The target is a bacterial DUF6916 domain-containing protein: MLEKVEKAMFEPHLGELFQLGSDDAALLQVKLVEVNSLGSKPQENELREPFSLVFKDEQEESLPQGIYALNHEKLGQLDIFLVPIGPAREDGFLYEAVFA

The starting antibody Fv, numbered sequentially along each chain: VH: QVQLVQSGGEVKKPGASVKVSCKASGYTFTQYFLSWVRQAPGQGLEWMGWILAVMGMTNYEQKFQGRVTMTTDTSTGTAYMELRSLTSDDTAVYYCARISLRRDRRRGSSALDVWGQGTTVTVSS VL: DIQLTQSPDSLAVSLGERATINCKSSQSILKEALGKDQLAWYQQKPGQPPKLLIYWASYRQSGVPDRFSGSGSGTDFTLTISSLQAEDVAVYYCQQYLNYRYTFGGGTKVDIK

In silico complex, binder last:
Amino acid sequence: MLEKVEKAMFEPHLGELFQLGSDDAALLQVKLVEVNSLGSKPQENELREPFSLVFKDEQEESLPQGIYALNHEKLGQLDIFLVPIGPAREDGFLYEAVFA
Amino acid sequence: QVQLVQSGGEVKKPGASVKVSCKASGYTFTQYFLSWVRQAPGQGLEWMGWILAVMGMTNYEQKFQGRVTMTTDTSTGTAYMELRSLTSDDTAVYYCARISLRRDRRRGSSALDVWGQGTTVTVSS
Amino acid sequence: DIQLTQSPDSLAVSLGERATINCKSSQSILKEALGKDQLAWYQQKPGQPPKLLIYWASYRQSGVPDRFSGSGSGTDFTLTISSLQAEDVAVYYCQQYLNYRYTFGGGTKVDIK
């Protein structure tokens, strides 16, 4: 079950490719380019440090904000809420997934 | 027309709880984060936290952690903020505000683009 | 935690004159991959909720008059009202949103001299 996803799971996979899809169909291949902390570790009874992942699509297509299936060969599949954040400084388009 | 309409003002005694509602219309409620911000009389704006409507995922400012609960009812497009163990320091106007969607270079990114009218909560003995 | 300091706390400006409001952040609020500073400006008139004016430090929200402009980068930001109108009497707030953890400046009250 993926509700206990933590920042440390993604850090080893910086620069690696992930697949975004819906209904078991891949829509887009994206590269993990940032893993960010969004605050300090939670107090007692809290399970995880809030974090975000930034993905880059090499094609300048835009997916609407919403829920997507994120797939990685080693991490498996999880549902994420993806926010399109704009064109990268260079080529590509950026998306961010927030885990709080 | 995108709108956020909040519940009416409330008077509470210290130690009570208050639950403020925020009814959204004119956009796809489940595709946005919603933020709660408060303003004490004569003071500035203070961010309390946000909720992602579709997943119920929340992120609270540390000051409110343990006292605040944010929820949504996606069937009615309504967000709720409950603040417990009230003191006179909690007297304020409470706002809900939508975190903007970014699709192109001209739209705001993560800024608060639509605000509710505010709900005055007064905590007095 | 990113702190925002606004200056001045208040100012009075003659109608038609320029008003300048400063906001300093305690650290960079640049979203590196995007190349945009994650700073917004809001106007709050008496008895009303805040209204978004500027995002990404310098981009005007739709419907905002062009006398409002934002500038700056890194840690130092400015809101300029090029020709103050009577309807611009308000409190102005800067706000950062870099890490989905929002902080506001203390506000700057603008009045007519």

All structures and binding outcomes here were predicted computationally, and none was measured.

## Mutant 1

With heavy L101S and R102L and light E32M and Y100N, affinity probably stayed level with the starting design, which remained the working design. Heavy S101 drew away from target Q65, light M32 gave up the salt bridge to target R89, and light N100 hydrogen-bonded to target E96 without the tyrosine's packing. New hydrophobic contacts, from heavy L102 to target P84 and F93 and from heavy F33 to target V83, may have compensated.

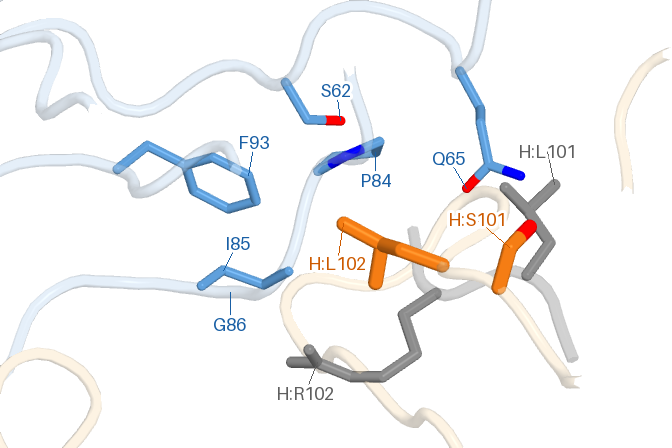
Heavy R102L and L101S near target Q65, P84, I85 and F93, with old side chains gray, new ones orange and target residues blue. Each close-up shows one of several predicted models, with close polar atoms joined by dashes; only those that persist from model to model count as bonds in the text.

## Mutant 2

On this prediction, heavy G108S made binding stronger. The glycine in CDR-H3 had no consistent contact, whereas the serine formed a main-chain hydrogen bond with target P84. Since the bond involved only backbone atoms, serine probably helped by favoring a suitable loop conformation. This became the working design.

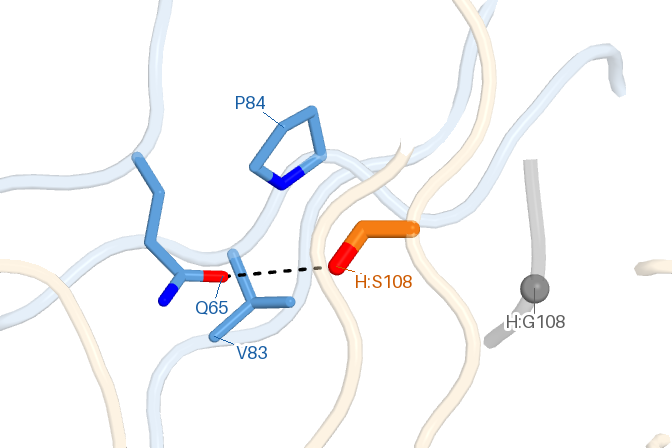
Heavy G108S near target Q65, V83 and P84, with the old binder overlaid on the new pose.

## Mutant 3

Together, heavy R102Q and R107Y and light E32W and N99T left predicted binding about where it was. Heavy Y107 lay along target I85, G86, P87 and F93, where the arginine had only grazed P84. Light W32 rested against target R89 but could not form the salt bridge, so gain and loss may have canceled. Heavy 102 stayed off the target, and light 99 stayed against target L38. None was kept.

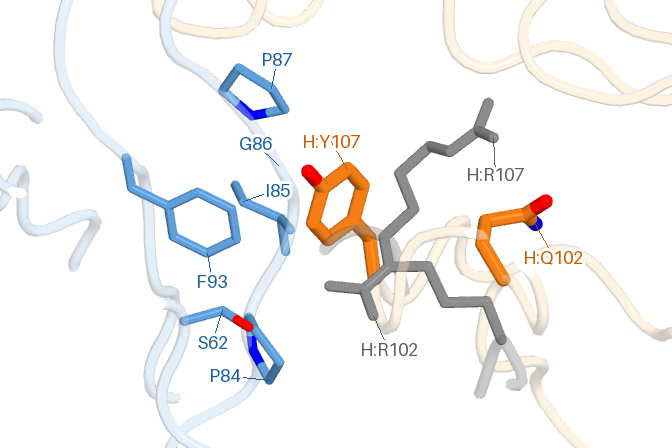
Heavy R107Y and R102Q beside target P84, I85, G86, P87 and F93.

## Mutant 4

Heavy Q31P, V54E and R105V with light E32S were expected to leave affinity intact. Heavy P31 preserved the backbone hydrogen bond to target Q65 and added contact with F81, while heavy E54 still met target I67 and F81. Heavy V105 shed only glancing contacts. Light S32 traded the salt bridge with target R89 for a hydrogen bond to E34. These roughly even exchanges were not adopted.

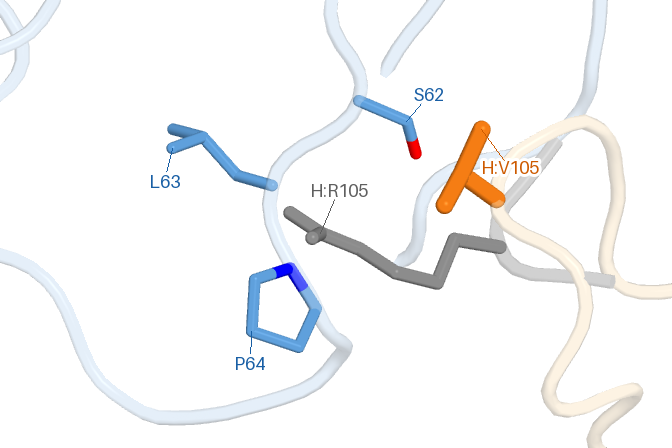
Heavy R105V near target S62, L63 and P64.

## Mutant 5

With light A33V and G35E, affinity probably fell below the working design's. In CDR-L1, the alanine had hydrogen-bonded to target E34 and R89; the valine lay against E34 and L94 without those bonds. Light E35 paired with target R89, but light E32 lost that same salt bridge. The loop seemed to have sacrificed backbone bonding merely to relocate a charge pair, and both substitutions were dropped.

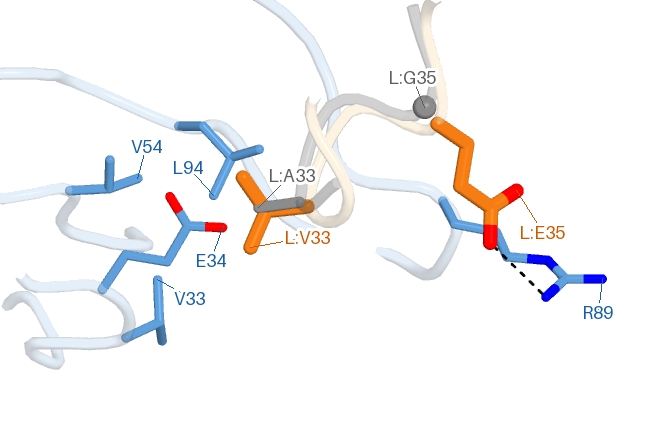
Light A33V and G35E near target E34, R89 and L94.

## Mutant 6

Light Y100N, taken alone, was predicted to weaken binding. The CDR-L3 tyrosine had covered target E96 and V98. Asparagine offered only a hydrogen bond to E96, and heavy F33 also lost touch with target V98. A small polar group apparently could not replace the ring's buried surface, so tyrosine stayed.

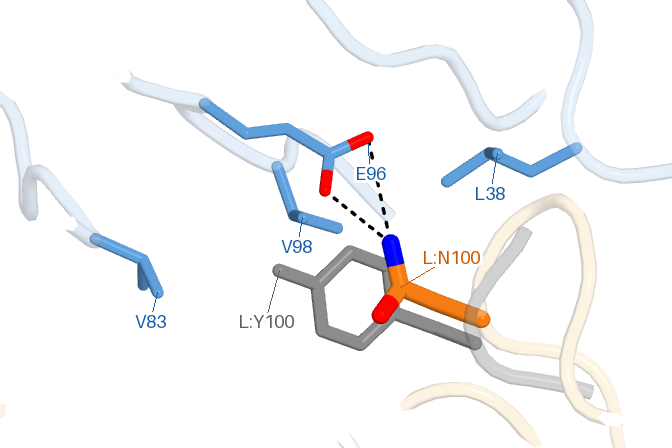
Light Y100N beside target L38, V83, E96 and V98.

## Mutant 7

Heavy F33L lowered the computed affinity. The CDR-H1 phenylalanine had bridged target F81 and V98, while leucine held neither. Though also hydrophobic, it was probably too short to fill that space, and it was discarded.

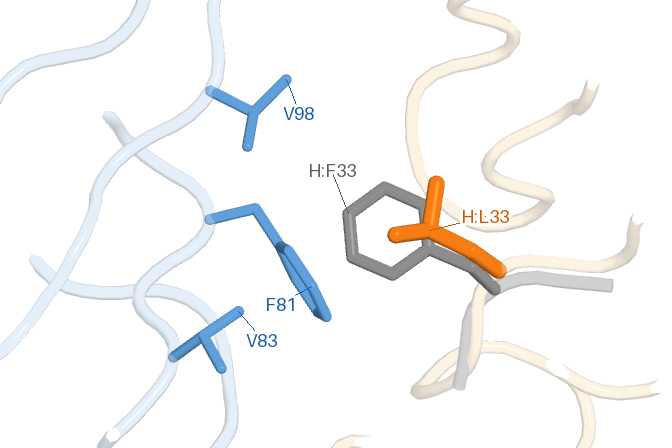
Heavy F33L facing target F81, V83 and V98.

## Mutant 8

Heavy F33L with W50F was expected to lower affinity sharply, and the pair was dropped. The complex could not be modelled reliably, leaving no new contacts to read. Heavy W50 had covered target V98 and A100, so shrinking both aromatics plausibly stripped too much from one hydrophobic patch. The fall exceeded that of F33L alone, implicating W50F as well.

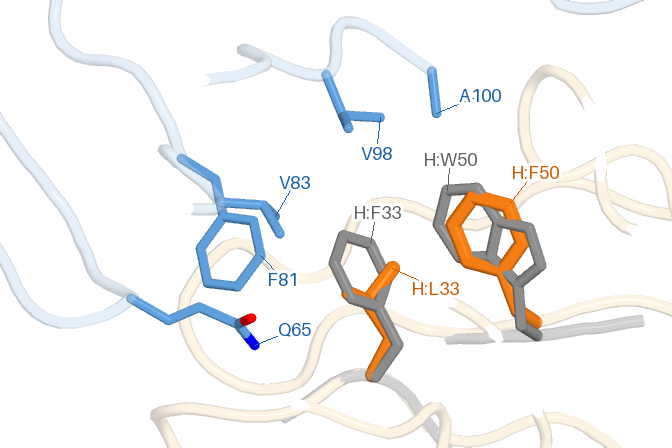
Heavy W50F and F33L with target F81, V83, V98 and A100.

## Mutant 9

With heavy F33Y, affinity probably dropped below that of the working design. Tyrosine retained target F81 but lost V98, perhaps because its hydroxyl fitted poorly in a nonpolar site. Taken with the leucine result, this suggested a preference for a plain phenyl ring, and phenylalanine stayed.

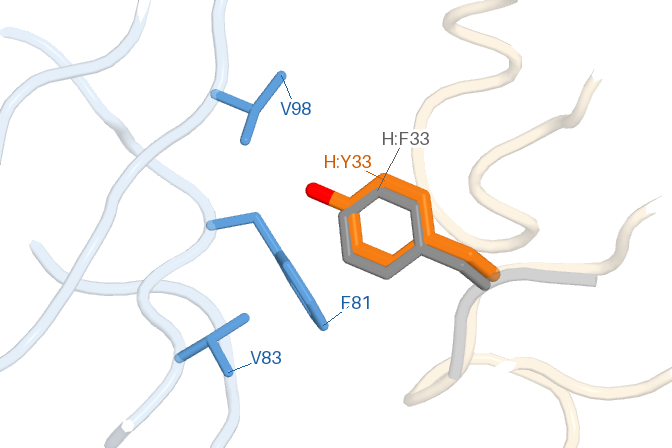
Heavy F33Y facing target F81, V83 and V98.

## Mutant 10

On this prediction, heavy Q31E and L52Y with light A33V and R101S made binding far weaker. No trustworthy arrangement of the complex emerged. The original residues had engaged target Q65 (heavy 31), F81 (heavy 52), E34, R89 and L94 (light 33) and L38 (light 101). With changes so widespread, no single cause could be assigned, and none was retained.

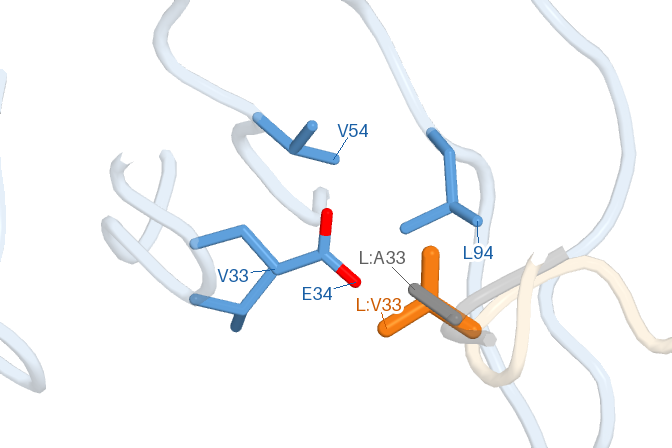
Light A33V with target V33, E34, V54 and L94.

## Mutant 11

Heavy L101T with light Y100W strengthened predicted binding. Threonine stayed against target Q65, as leucine had. Tryptophan kept target E96 and V98, extended to L38 and V83, and hydrogen-bonded to E96. An indole offers both a broad nonpolar face and an NH donor, which suits this mixed surface. It was the likelier contributor, though neither substitution was tested alone. Both entered the working design.

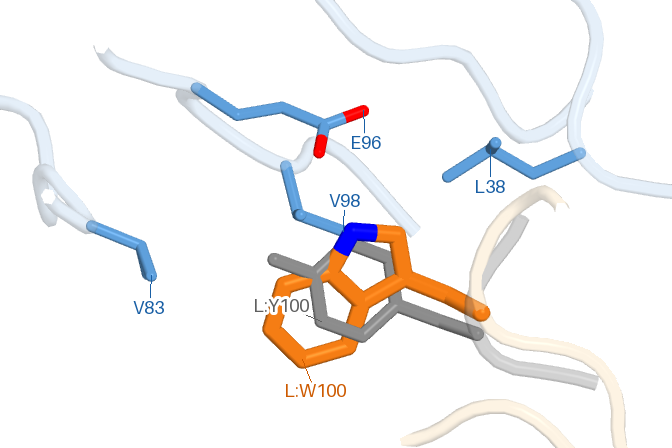
Light Y100W among target L38, V83, E96 and V98.

## Mutant 12

Heavy T30R, F33Y and L52I with light E32A were expected to reduce affinity greatly. Heavy 30, 33 and 52 contacted the target much as before, around F81, but light A32 lost the salt bridge to target R89. Elsewhere, heavy M57 left target V98 and light R101 left target L38, while heavy N59 reached target A100. F33Y had already been unfavorable alone, but the contacts did not fully explain so large a fall. The set was discarded.

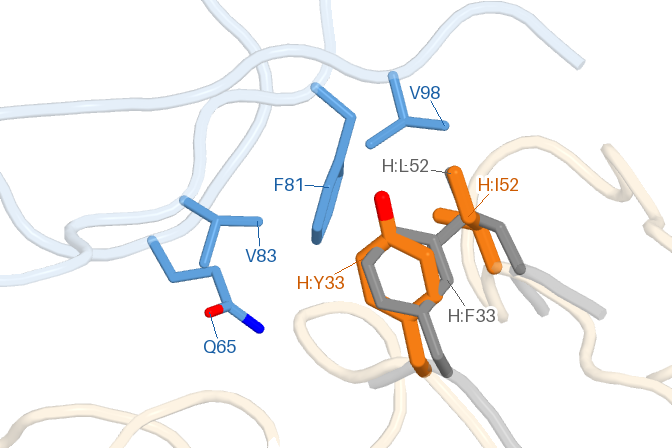
Heavy F33Y and L52I near target Q65, F81, V83 and V98.

## Mutant 13

With heavy T30V, L52Y, M55I and R107W, affinity probably sank far below the working design's. Heavy W107 spread over target P84 through P87 and F93, and heavy Y52 still met target F81. However, heavy I55 lost the methionine's contacts with target L2, I67, I80 and F81, and heavy V54 and V30 also came away. This loosening, chiefly of CDR-H2, likely outweighed the new aromatic contact. Nothing was carried forward.

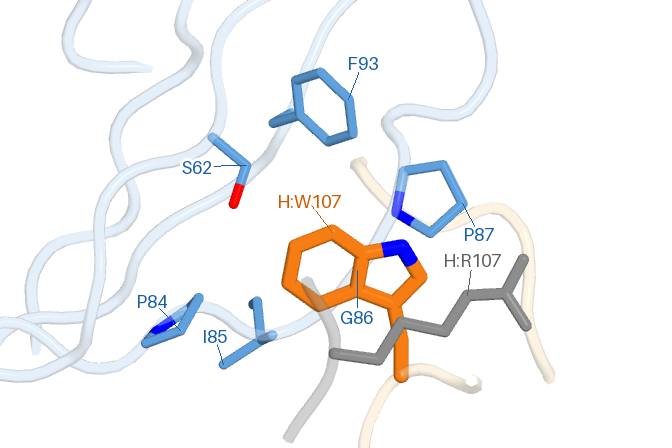
Heavy R107W alongside target P84, I85, G86, P87 and F93.

## Mutant 14

Heavy T30I and R106S with light K31Y and A33W weakened the modelled binding and were not kept. Both heavy positions remained peripheral. Light W33 preserved the backbone bond to target R89 and added contact with V33, E34 and K56. Light Y31 hydrogen-bonded to target E34, but the lysine's salt bridge to E96 was gone. Extra bulk may have been a poor exchange for a positive charge beside these glutamates.

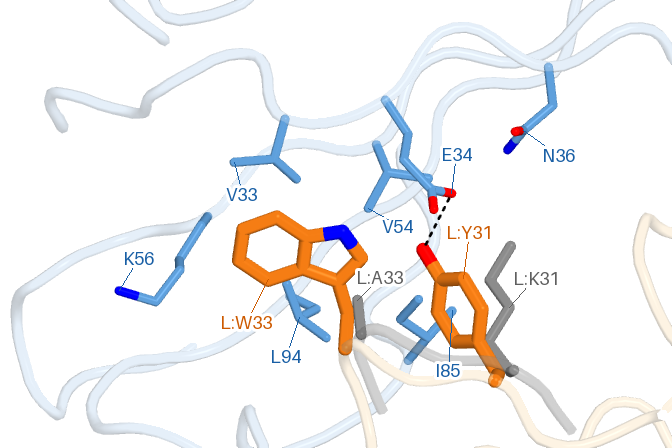
Light A33W and K31Y near target V33, E34, K56 and L94.

## Mutant 15

Heavy V54I, R102G, R106G and S110L were expected to raise affinity. Heavy G102 made a backbone hydrogen bond to target Q65, where the arginine had been unengaged, and heavy S108 gained a main-chain bond with target I85. Heavy I54 kept target F81 but lost I67, heavy G106 touched only lightly, and heavy L110 stayed clear. The glycines may have let CDR-H3 settle against the target, although no substitution was isolated. All four were kept.

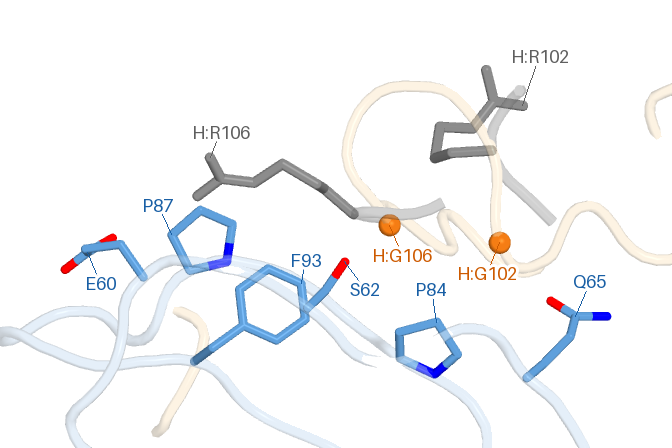
Heavy R106G and R102G near target S62, Q65, P84, P87 and F93.

## The final design

Mutant 15 was the best overall, with a confidently modelled interface and far stronger predicted binding than the start. It carried heavy V54I, L101T, R102G, R106G, G108S and S110L, plus light Y100W.

Its sequence: VH: QVQLVQSGGEVKKPGASVKVSCKASGYTFTQYFLSWVRQAPGQGLEWMGWILAIMGMTNYEQKFQGRVTMTTDTSTGTAYMELRSLTSDDTAVYYCARISTGRDRGRSSLALDVWGQGTTVTVSS VL: DIQLTQSPDSLAVSLGERATINCKSSQSILKEALGKDQLAWYQQKPGQPPKLLIYWASYRQSGVPDRFSGSGSGTDFTLTISSLQAEDVAVYYCQQYLNWRYTFGGGTKVDIK

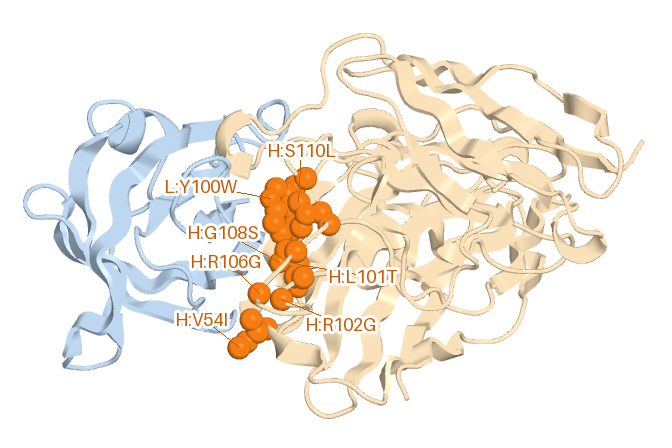
The final complex, with the target pale blue, the binder pale orange and side chains that differ from the start as orange spheres.

## What the target wants

The predictions favored hydrophobic cover over target F81, V83 and V98: phenylalanine at heavy 33, tryptophan at heavy 50, and tryptophan at light 100, which also bonded to target E96. Heavy L52 and M57 flanked this patch, and light R101 lay against target L38.

Along target Q65, P84 and I85, they favored small CDR-H3 residues that allowed hydrogen bonding, namely heavy T101, G102 and S108. In CDR-L1, the favored arrangement paired light K31 with target E34 and E96 and light E32 with target R89, although E32 was replaceable in some combinations. Light A33 supplied backbone bonds.

The predictions argued against leucine or tyrosine at heavy 33, shrinking heavy 50 along with it, and asparagine at light 100. Changes to heavy L52 or M55 and bulkier residues at light 33 also appeared only in mutants predicted to bind more weakly, but always alongside other substitutions, so those cautions were less certain.